# Changing a minibinder against a TrmB domain protein

The target was the transcription regulator TrmB N-terminal domain-containing protein from unclassified Candidatus Bathyarchaeota.

Target sequence: MSLGELQSLINAPELGADDLMRCTLGVKTAEVEAYCALSGLGKTTVQEVAERLDKSRPTTQRLLQSLVEKGLATREEELIGLGGYKFIYQAVPPDRLKASIKVMLDRWYSRMVEELEGLPKKIEEMGCPRRFSRSSGTSRSPRA

Starting minibinder: SPIDEFIDAFFKLDKPMITFVLIEEGGDSEEARRRARRARRRAARLRRRAQRARSREELLRVLREGLRFMERLRRRIQQ

Modelled complex:
Amino acid sequence: MSLGELQSLINAPELGADDLMRCTLGVKTAEVEAYCALSGLGKTTVQEVAERLDKSRPTTQRLLQSLVEKGLATREEELIGLGGYKFIYQAVPPDRLKASIKVMLDRWYSRMVEELEGLPKKIEEMGCPRRFSRSSGTSRSPRA
Amino acid sequence: SPIDEFIDAFFKLDKPMITFVLIEEGGDSEEARRRARRARRRAARLRRRAQRARSREELLRVLREGLRFMERLRRRIQQ
Repeated sequence: MSLGELQSLINAPELGADDLMRCTLGVKTAEVEAYCALSGLGKTTVQEVAERLDKSRPTTQRLLQSLVEKGLATREEELIGLGGYKFIYQAVPPDRLKASIKVMLDRWYSRMVEELEGLPKKIEEMGCPRRFSRSSGTSRSPRA
Repeated sequence: SPIDEFIDAFFKLDKPMITFVLIEEGGDSEEARRRARRARRRAARLRRRAQRARSREELLRVLREGLRFMERLRRRIQQ
């Protein structure tokens, strides 16, 4: 999956890109936007990403840190003189995300096969679910 | 209810699978968008039928149909 394909999916909510990223990678829309900005910038700083996103530096810092925690970005320290450090961020390539998404979708599918095979027994264990109305076809709200 | 929770979990992945197939098939073409809209409408109809099922047998039939639909999407992803 290329960066352009990812950006196109973000801009087409009917395709469910947010659902894909959220369900398989655990990211929110703002994090997807930060990932795309970072991918386009290459190795860069929180300040450059914040300018690209038109967001505050503290907000952007939280987004980039979340991406690192979720394995969607890497962070390196770069010394600035002897007075401190700055962090350099880089996005994980989109092609590697595609492979991860495929693995998670295969796992999810396999889990659903197992759940469906077990469902008749689970329904039996629940007894008589009220949802399955039998002979009455009961109206909940007679008349009134 | 436990059954409604199962139905919601069961259909949670249909949109992500449809999206991934479209990424594999070329992303943002108009043809791909039309296919996605049709597939999403079918998934939504299956979900509603499951939510409205009036018997155990009807629910299982609808969910098996949903599984076959998801299996077809999975096969396309593996290509």

All structures and outcomes described here were predicted by a model, not measured in an experiment.

## L13F/R56E

The first candidate changed L13, which sat in the binder's first helix against target W108, and R56, which touched target I123 from the third helix. With L13F/R56E, predicted binding improved, making this the current lead.

F13 reached target C23 and L105 as well as W108, while E56 lay against target P120, I123 and F132. Broader packing at either site may have helped, but neither change could be credited alone.

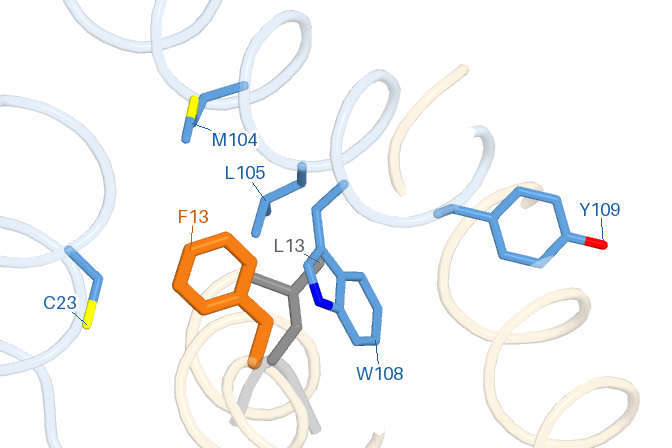
L13F near target C23, L105 and W108, with the old side chain in gray, the new one in orange and target residues in blue. Dashes in these pictures mark polar contacts in a single prediction; the text counts only contacts that most of the models share.

## F13L/D28E/E56R

This candidate reversed both changes and lengthened D28, a binder loop residue hydrogen-bonded to target S8. Set against the current lead, F13L/D28E/E56R was predicted to bind less well.

L13 touched only target W108, R56 lost target P120, and E28 hardly reached target S8. Giving up the added packing was a plausible cause, though the loop change may also have contributed.

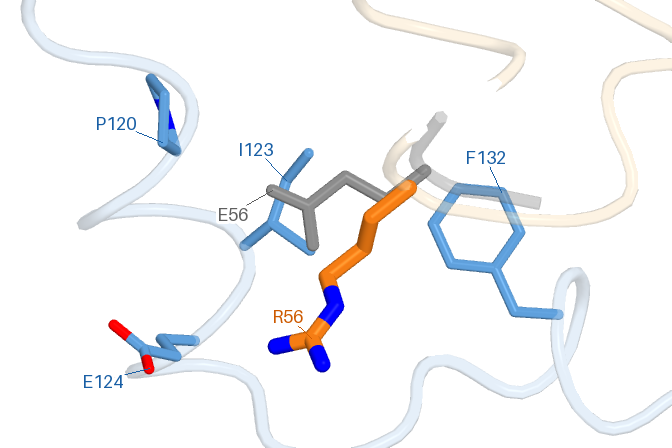
E56R beside target P120, I123, E124 and F132.

## T19Y/I23Y/R74I

In the first helix, T19 lay along target L15, G16 and A17 and hydrogen-bonded to that leucine's backbone, while I23 touched target M1 and L9. In the third, R74 met target Y109 and formed a salt bridge with target D106. The predicted effect of T19Y/I23Y/R74I was to weaken binding.

The binder shifted, neither tyrosine found a lasting contact, and I74 only grazed the target. The rings may have been too bulky, and uncharged isoleucine could not replace the salt bridge.

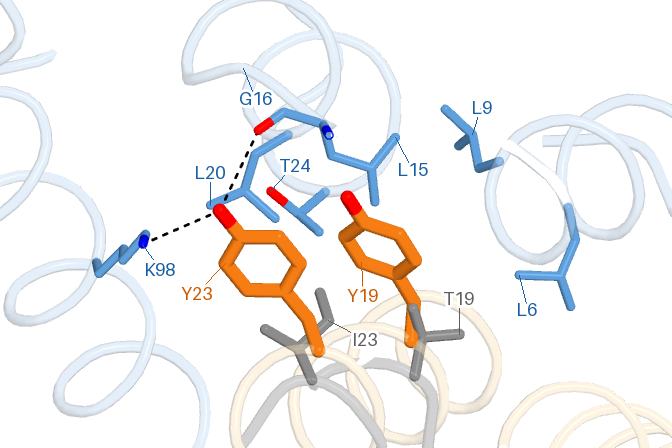
T19Y and I23Y with target L6, L9, L15, G16 and L20.

## F20E/R33L/L67F

These changes spanned all three helices. F20 nestled among target L20, K98, I101, K102 and L105, R33 touched target L15, and L67 met target Y109, V113 and L116. With F20E/R33L/L67F, predicted binding weakened sharply.

The binder could no longer be placed reliably. Putting a charge in F20's largely nonpolar site was a likely problem, since burying glutamate strips away its water, but the other changes could have shared the blame.

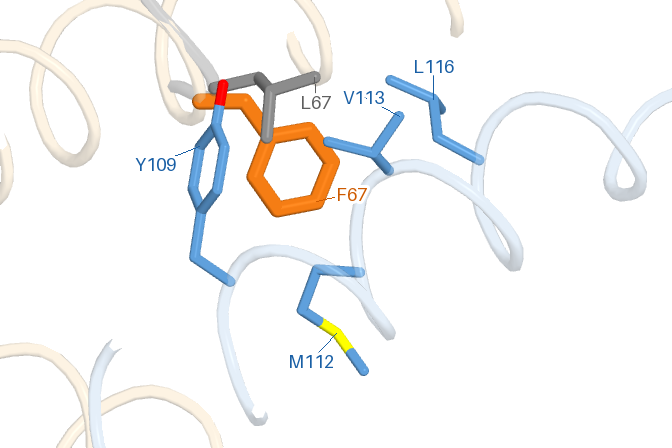
L67F laid onto the earlier design's pose, near target Y109, M112, V113 and L116.

## L60F

Binder L60, in the third helix, rested on target L119 and P120. Compared with the current lead, the L60F variant had inferior predicted binding.

No dependable arrangement of the complex emerged, so there were no new contacts to inspect. Both side chains are hydrophobic, which suggested that the ring's size or shape was the difficulty.

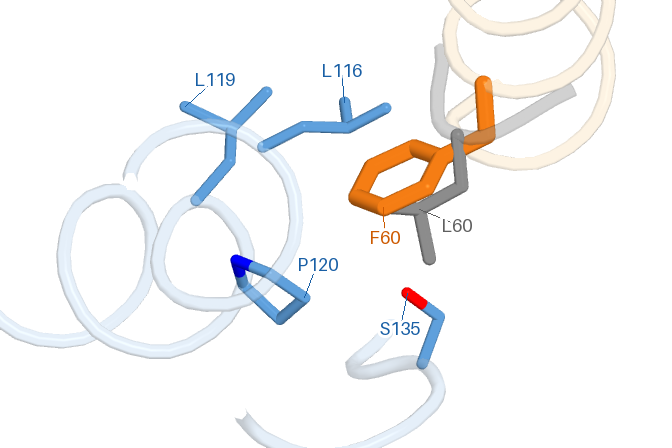
L60F with target L116, L119, P120 and S135.

## I3L/I23A

These isoleucines sat at opposite ends of the first helix, I3 against target M126, R131 and F132, and I23 against target M1 and L9. What I3L/I23A did to modelled binding was weaken it.

L3 merely brushed target F132, and A23 had no stable partner. The binder moved, taking its P16 away from target L20 and C23. Altered branching at one end and a shorter side chain at the other may have loosened the helix.

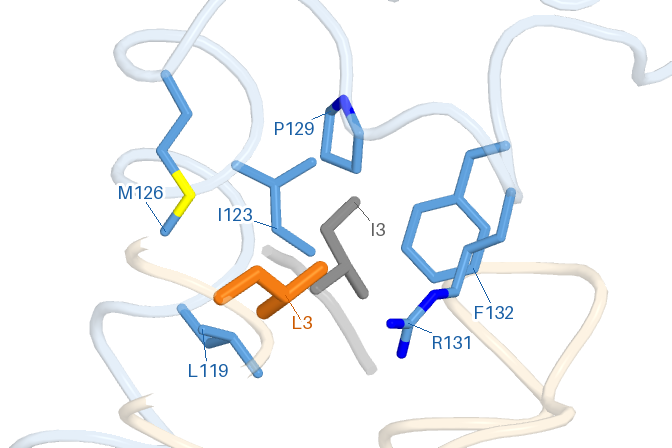
I3L among target I123, M126, P129, R131 and F132.

## F13L/K15L/P16L

Midway along the first helix, F13 touched target C23, L105 and W108, K15 skimmed target D19, and P16 met target L20 and C23. With F13L/K15L/P16L, predicted binding improved greatly. This became the current lead, with R56E carried along.

L16 kept the proline's partners and added target W108. L13 touched target W108 and Y109, while binder L15 had little contact. Leucine at 16 offered more nonpolar surface and restored the backbone NH that proline lacks, so it may have helped both packing and helix formation. Its contribution was not isolated, however.

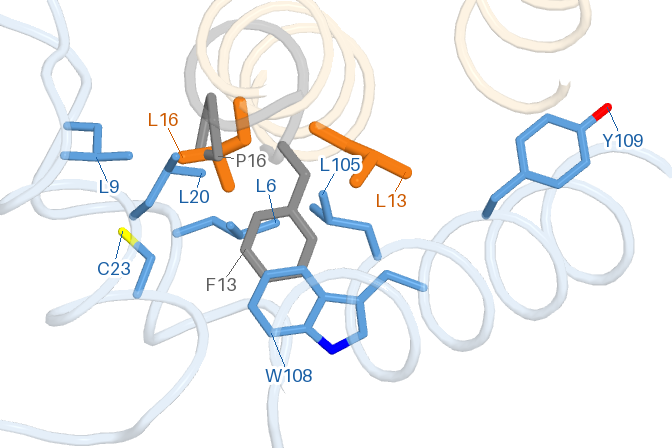
P16L and F13L near target L20, C23, L105, W108 and Y109.

## E24A

Near the end of the first helix, E24 lay against target K98 and formed a salt bridge with it. The E24A variant was set against the current lead, and its computed binding was far inferior.

The model could not settle on a placement for the binder. Because this was a single change, it pointed to the glutamate as an anchor, probably through its charge pairing.

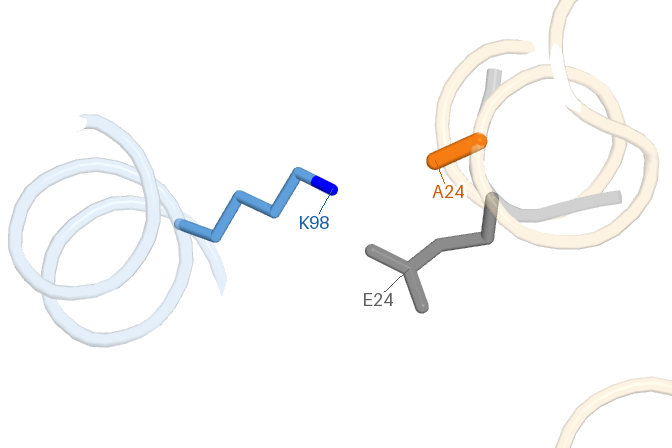
E24A laid onto the earlier design's pose, beside target K98.

## E56A

Binder E56 touched target P120 and I123 from the start of the third helix. E56A left predicted binding about as it was, and the current lead stayed.

A56 contacted target I123 and F132. The glutamate had formed no salt bridge here, so its charge was apparently dispensable, and a methyl group seemed to provide enough packing.

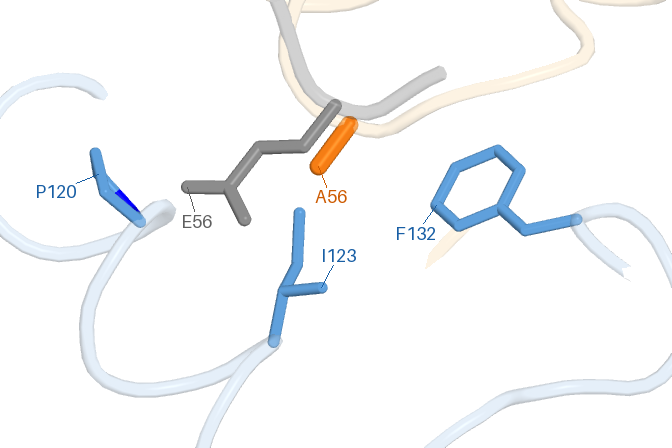
E56A beside target P120, I123 and F132.

## L13M/F20Q

In the first helix, L13 lay on target W108 and Y109, and F20 on target L20, I101, K102 and L105. With L13M/F20Q, modelled binding became much weaker.

M13 traded target Y109 for L105, and Q20 kept only target L20 and L105. A new salt bridge from binder E24 to target K102 did not compensate. Together with the F20E candidate, this suggested that polar residues suited position 20 poorly, although neither change was tested alone.

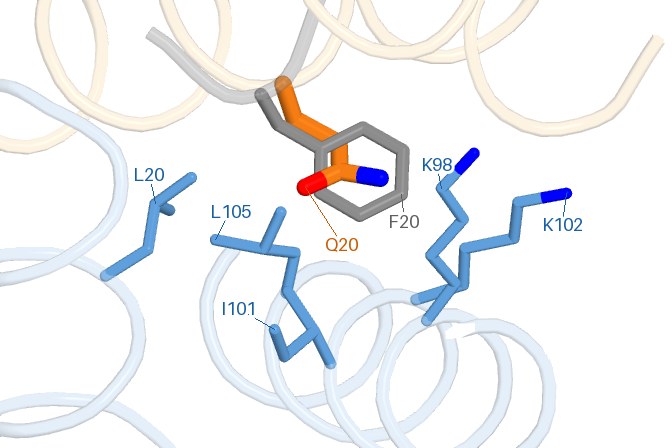
F20Q among target L20, K98, I101, K102 and L105.

## P2L

P2, at the start of the binder's first helix, touched target M126. Next to the current lead, P2L was essentially indistinguishable in predicted binding and was not kept.

L2 added target K122, while binder I3 lost target P129. These differences may have offset each other, or the helix tip may simply have mattered little.

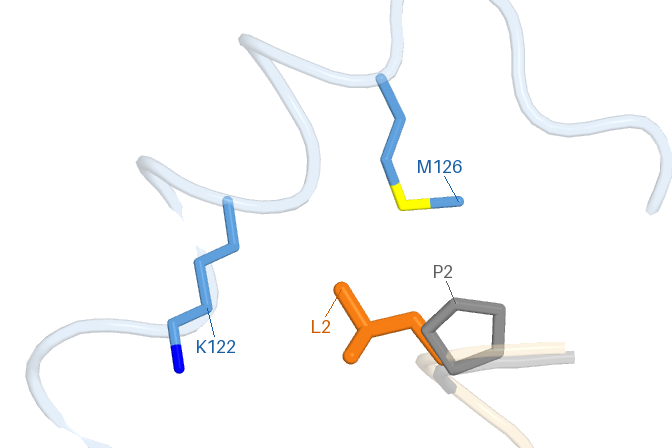
P2L with target K122 and M126.

## K12P

Binder K12 rested against target L6 from the middle of the first helix. The effect of K12P was to weaken predicted binding severely.

P12 touched target W108, but the binder shifted, separating its L13 from that tryptophan and its F6 from target L116. Proline interrupts helical hydrogen bonding, and it probably distorted this part of the binding surface.

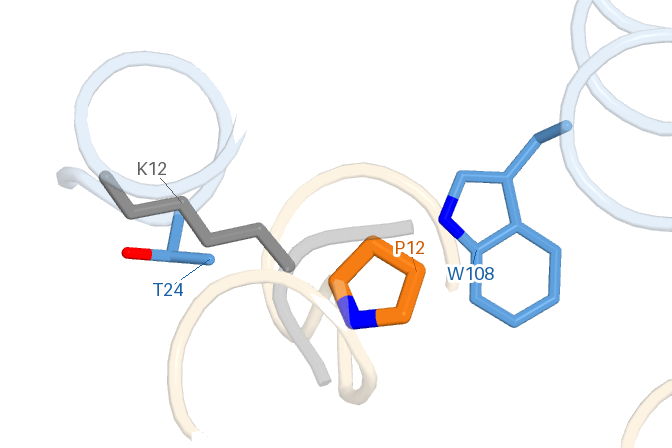
K12P near target T24 and W108, with the old binder laid onto the new pose.

## E56F

This candidate put an aromatic ring in place of binder E56, beside target P120 and I123. With E56F, computed binding weakened.

F56 touched target I123 and F132, but binder I3 lost target M126 and R131, and the backbone of binder A50 lost its hydrogen bond to that arginine. Since alanine had been tolerated, bulk disturbing the nearby target loop seemed a likelier cause than the loss of charge.

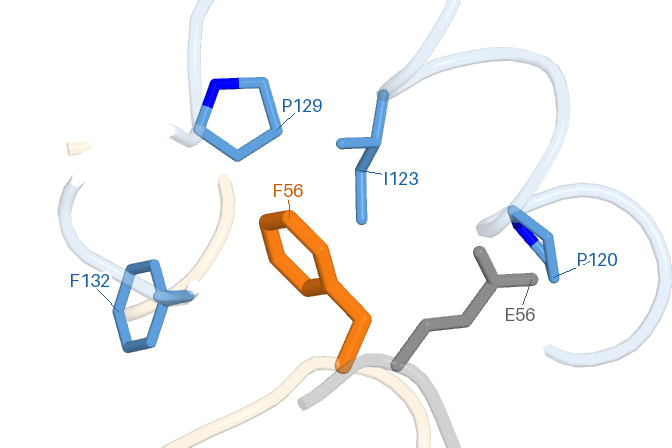
E56F near target P120, I123, P129 and F132.

## F6A/L13F/L63M

In the first helix, F6 spanned target M112, E115, L116 and L119, and L13 met target W108 and Y109. L63 touched target L116 from the third. Against the current lead, F6A/L13F/L63M showed poorer predicted binding.

A6 scarcely reached target L119, whereas F13 added target L105 and M112, and M63 retained target L116. Losing the F6 ring plausibly outweighed any gain, though the changes were not separated.

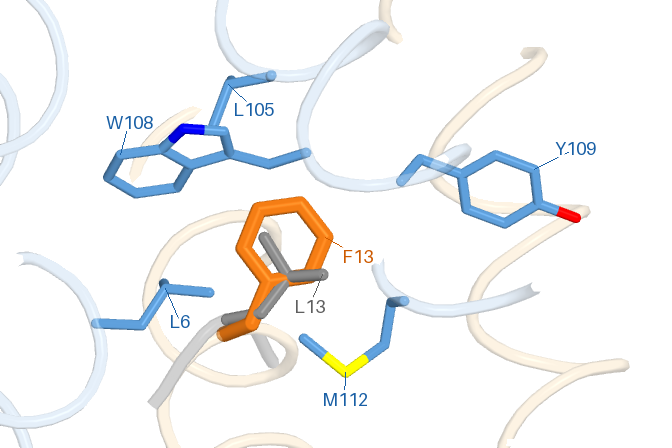
L13F among target L6, L105, W108, Y109 and M112.

## K12L

Here leucine replaced binder K12, the first-helix lysine that touched target L6. What K12L did to predicted binding was strengthen it, and the candidate became the current lead.

L12 contacted target M1, L6, L9 and W108. Nearby, binder E5 reached target L3, and binder D8 gained a hydrogen bond to target Q7. Leucine likely suited these nonpolar surroundings better than lysine while, unlike proline, supporting the helix.

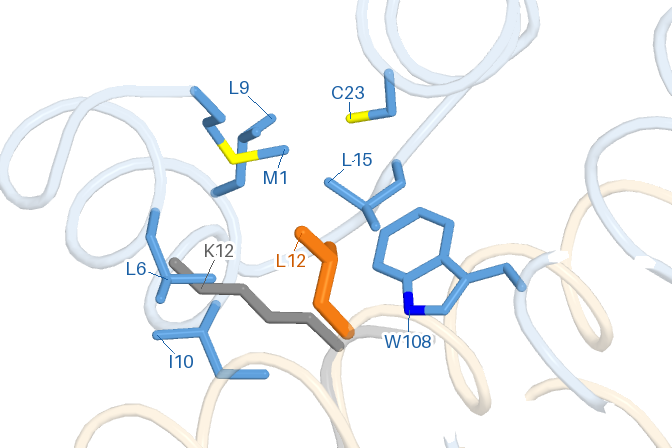
K12L among target M1, L6, L9 and W108.

## P2D/A53Y

Binder P2 lay against target M126, while A53, in the loop before the third helix, lightly touched target R131 and F132. With P2D/A53Y, predicted binding held roughly steady, and the current lead was retained.

Neither new residue kept a consistent target contact, though binder I3, L59 and L60 picked up target K122, L119 and P120, respectively. Both changed positions appeared peripheral.

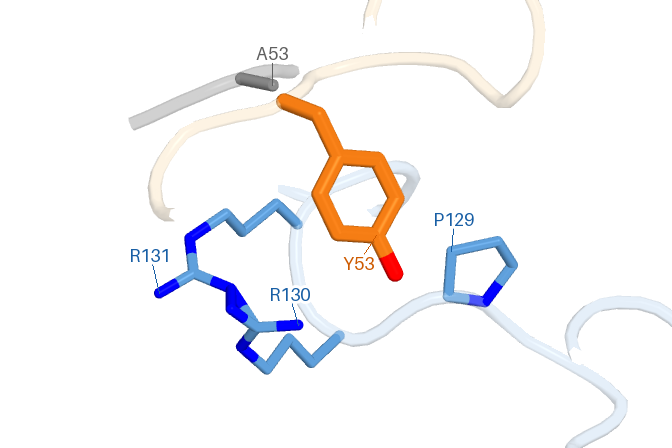
A53Y near target P129, R130 and R131.

## K12L/K15L/P16L/R56E

The best design overall carried these four changes and was predicted to bind far better than the starting minibinder, with a confidently modelled interface.

Final sequence: SPIDEFIDAFFLLDLLMITFVLIEEGGDSEEARRRARRARRRAARLRRRAQRARSEEELLRVLREGLRFMERLRRRIQQ

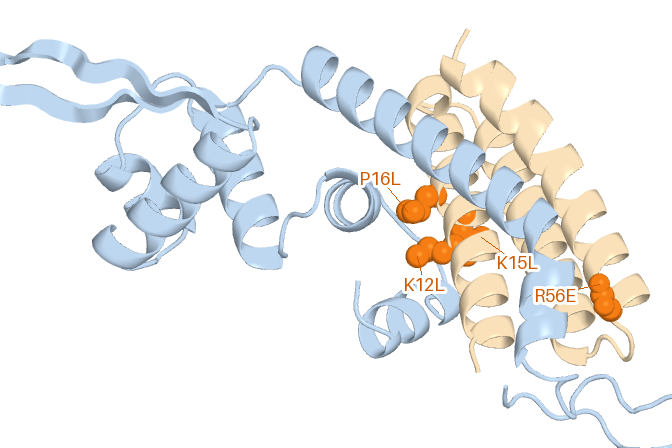
The whole final complex, with the target in pale blue, the binder in pale orange and side chains that differ from the start as orange spheres.

## What this target wants from a binder

The predictions favored an unbroken hydrophobic face on the binder's first helix. That meant leucines at 12 and 16 around target W108, and phenylalanines at 6 and 20 against the patches around target L116 and L105. Isoleucines remained at 3 and 23, while both leucine and phenylalanine at 13 appeared in improved designs. On the third helix, leucines at 60, 63 and 67 covered the target helix from Y109 to L119.

Among polar contacts, the best-supported preference was glutamate at binder position 24, opposite target K98. Binder D4, R40 and R74 also paired with target R131, E14 and D106, though none was tested alone. Binder positions 2 and 53 were tolerant, and 56 accepted glutamate or alanine.

The predictions argued directly against proline at binder position 12, alanine at 24, and phenylalanine at 56 or 60. Less certainly, combined changes warned against polar residues at 20, a small residue at 6, and tyrosines at 19 and 23. Added hydrophobic bulk seemed useful only where the target had nonpolar surface to cover and room to receive it.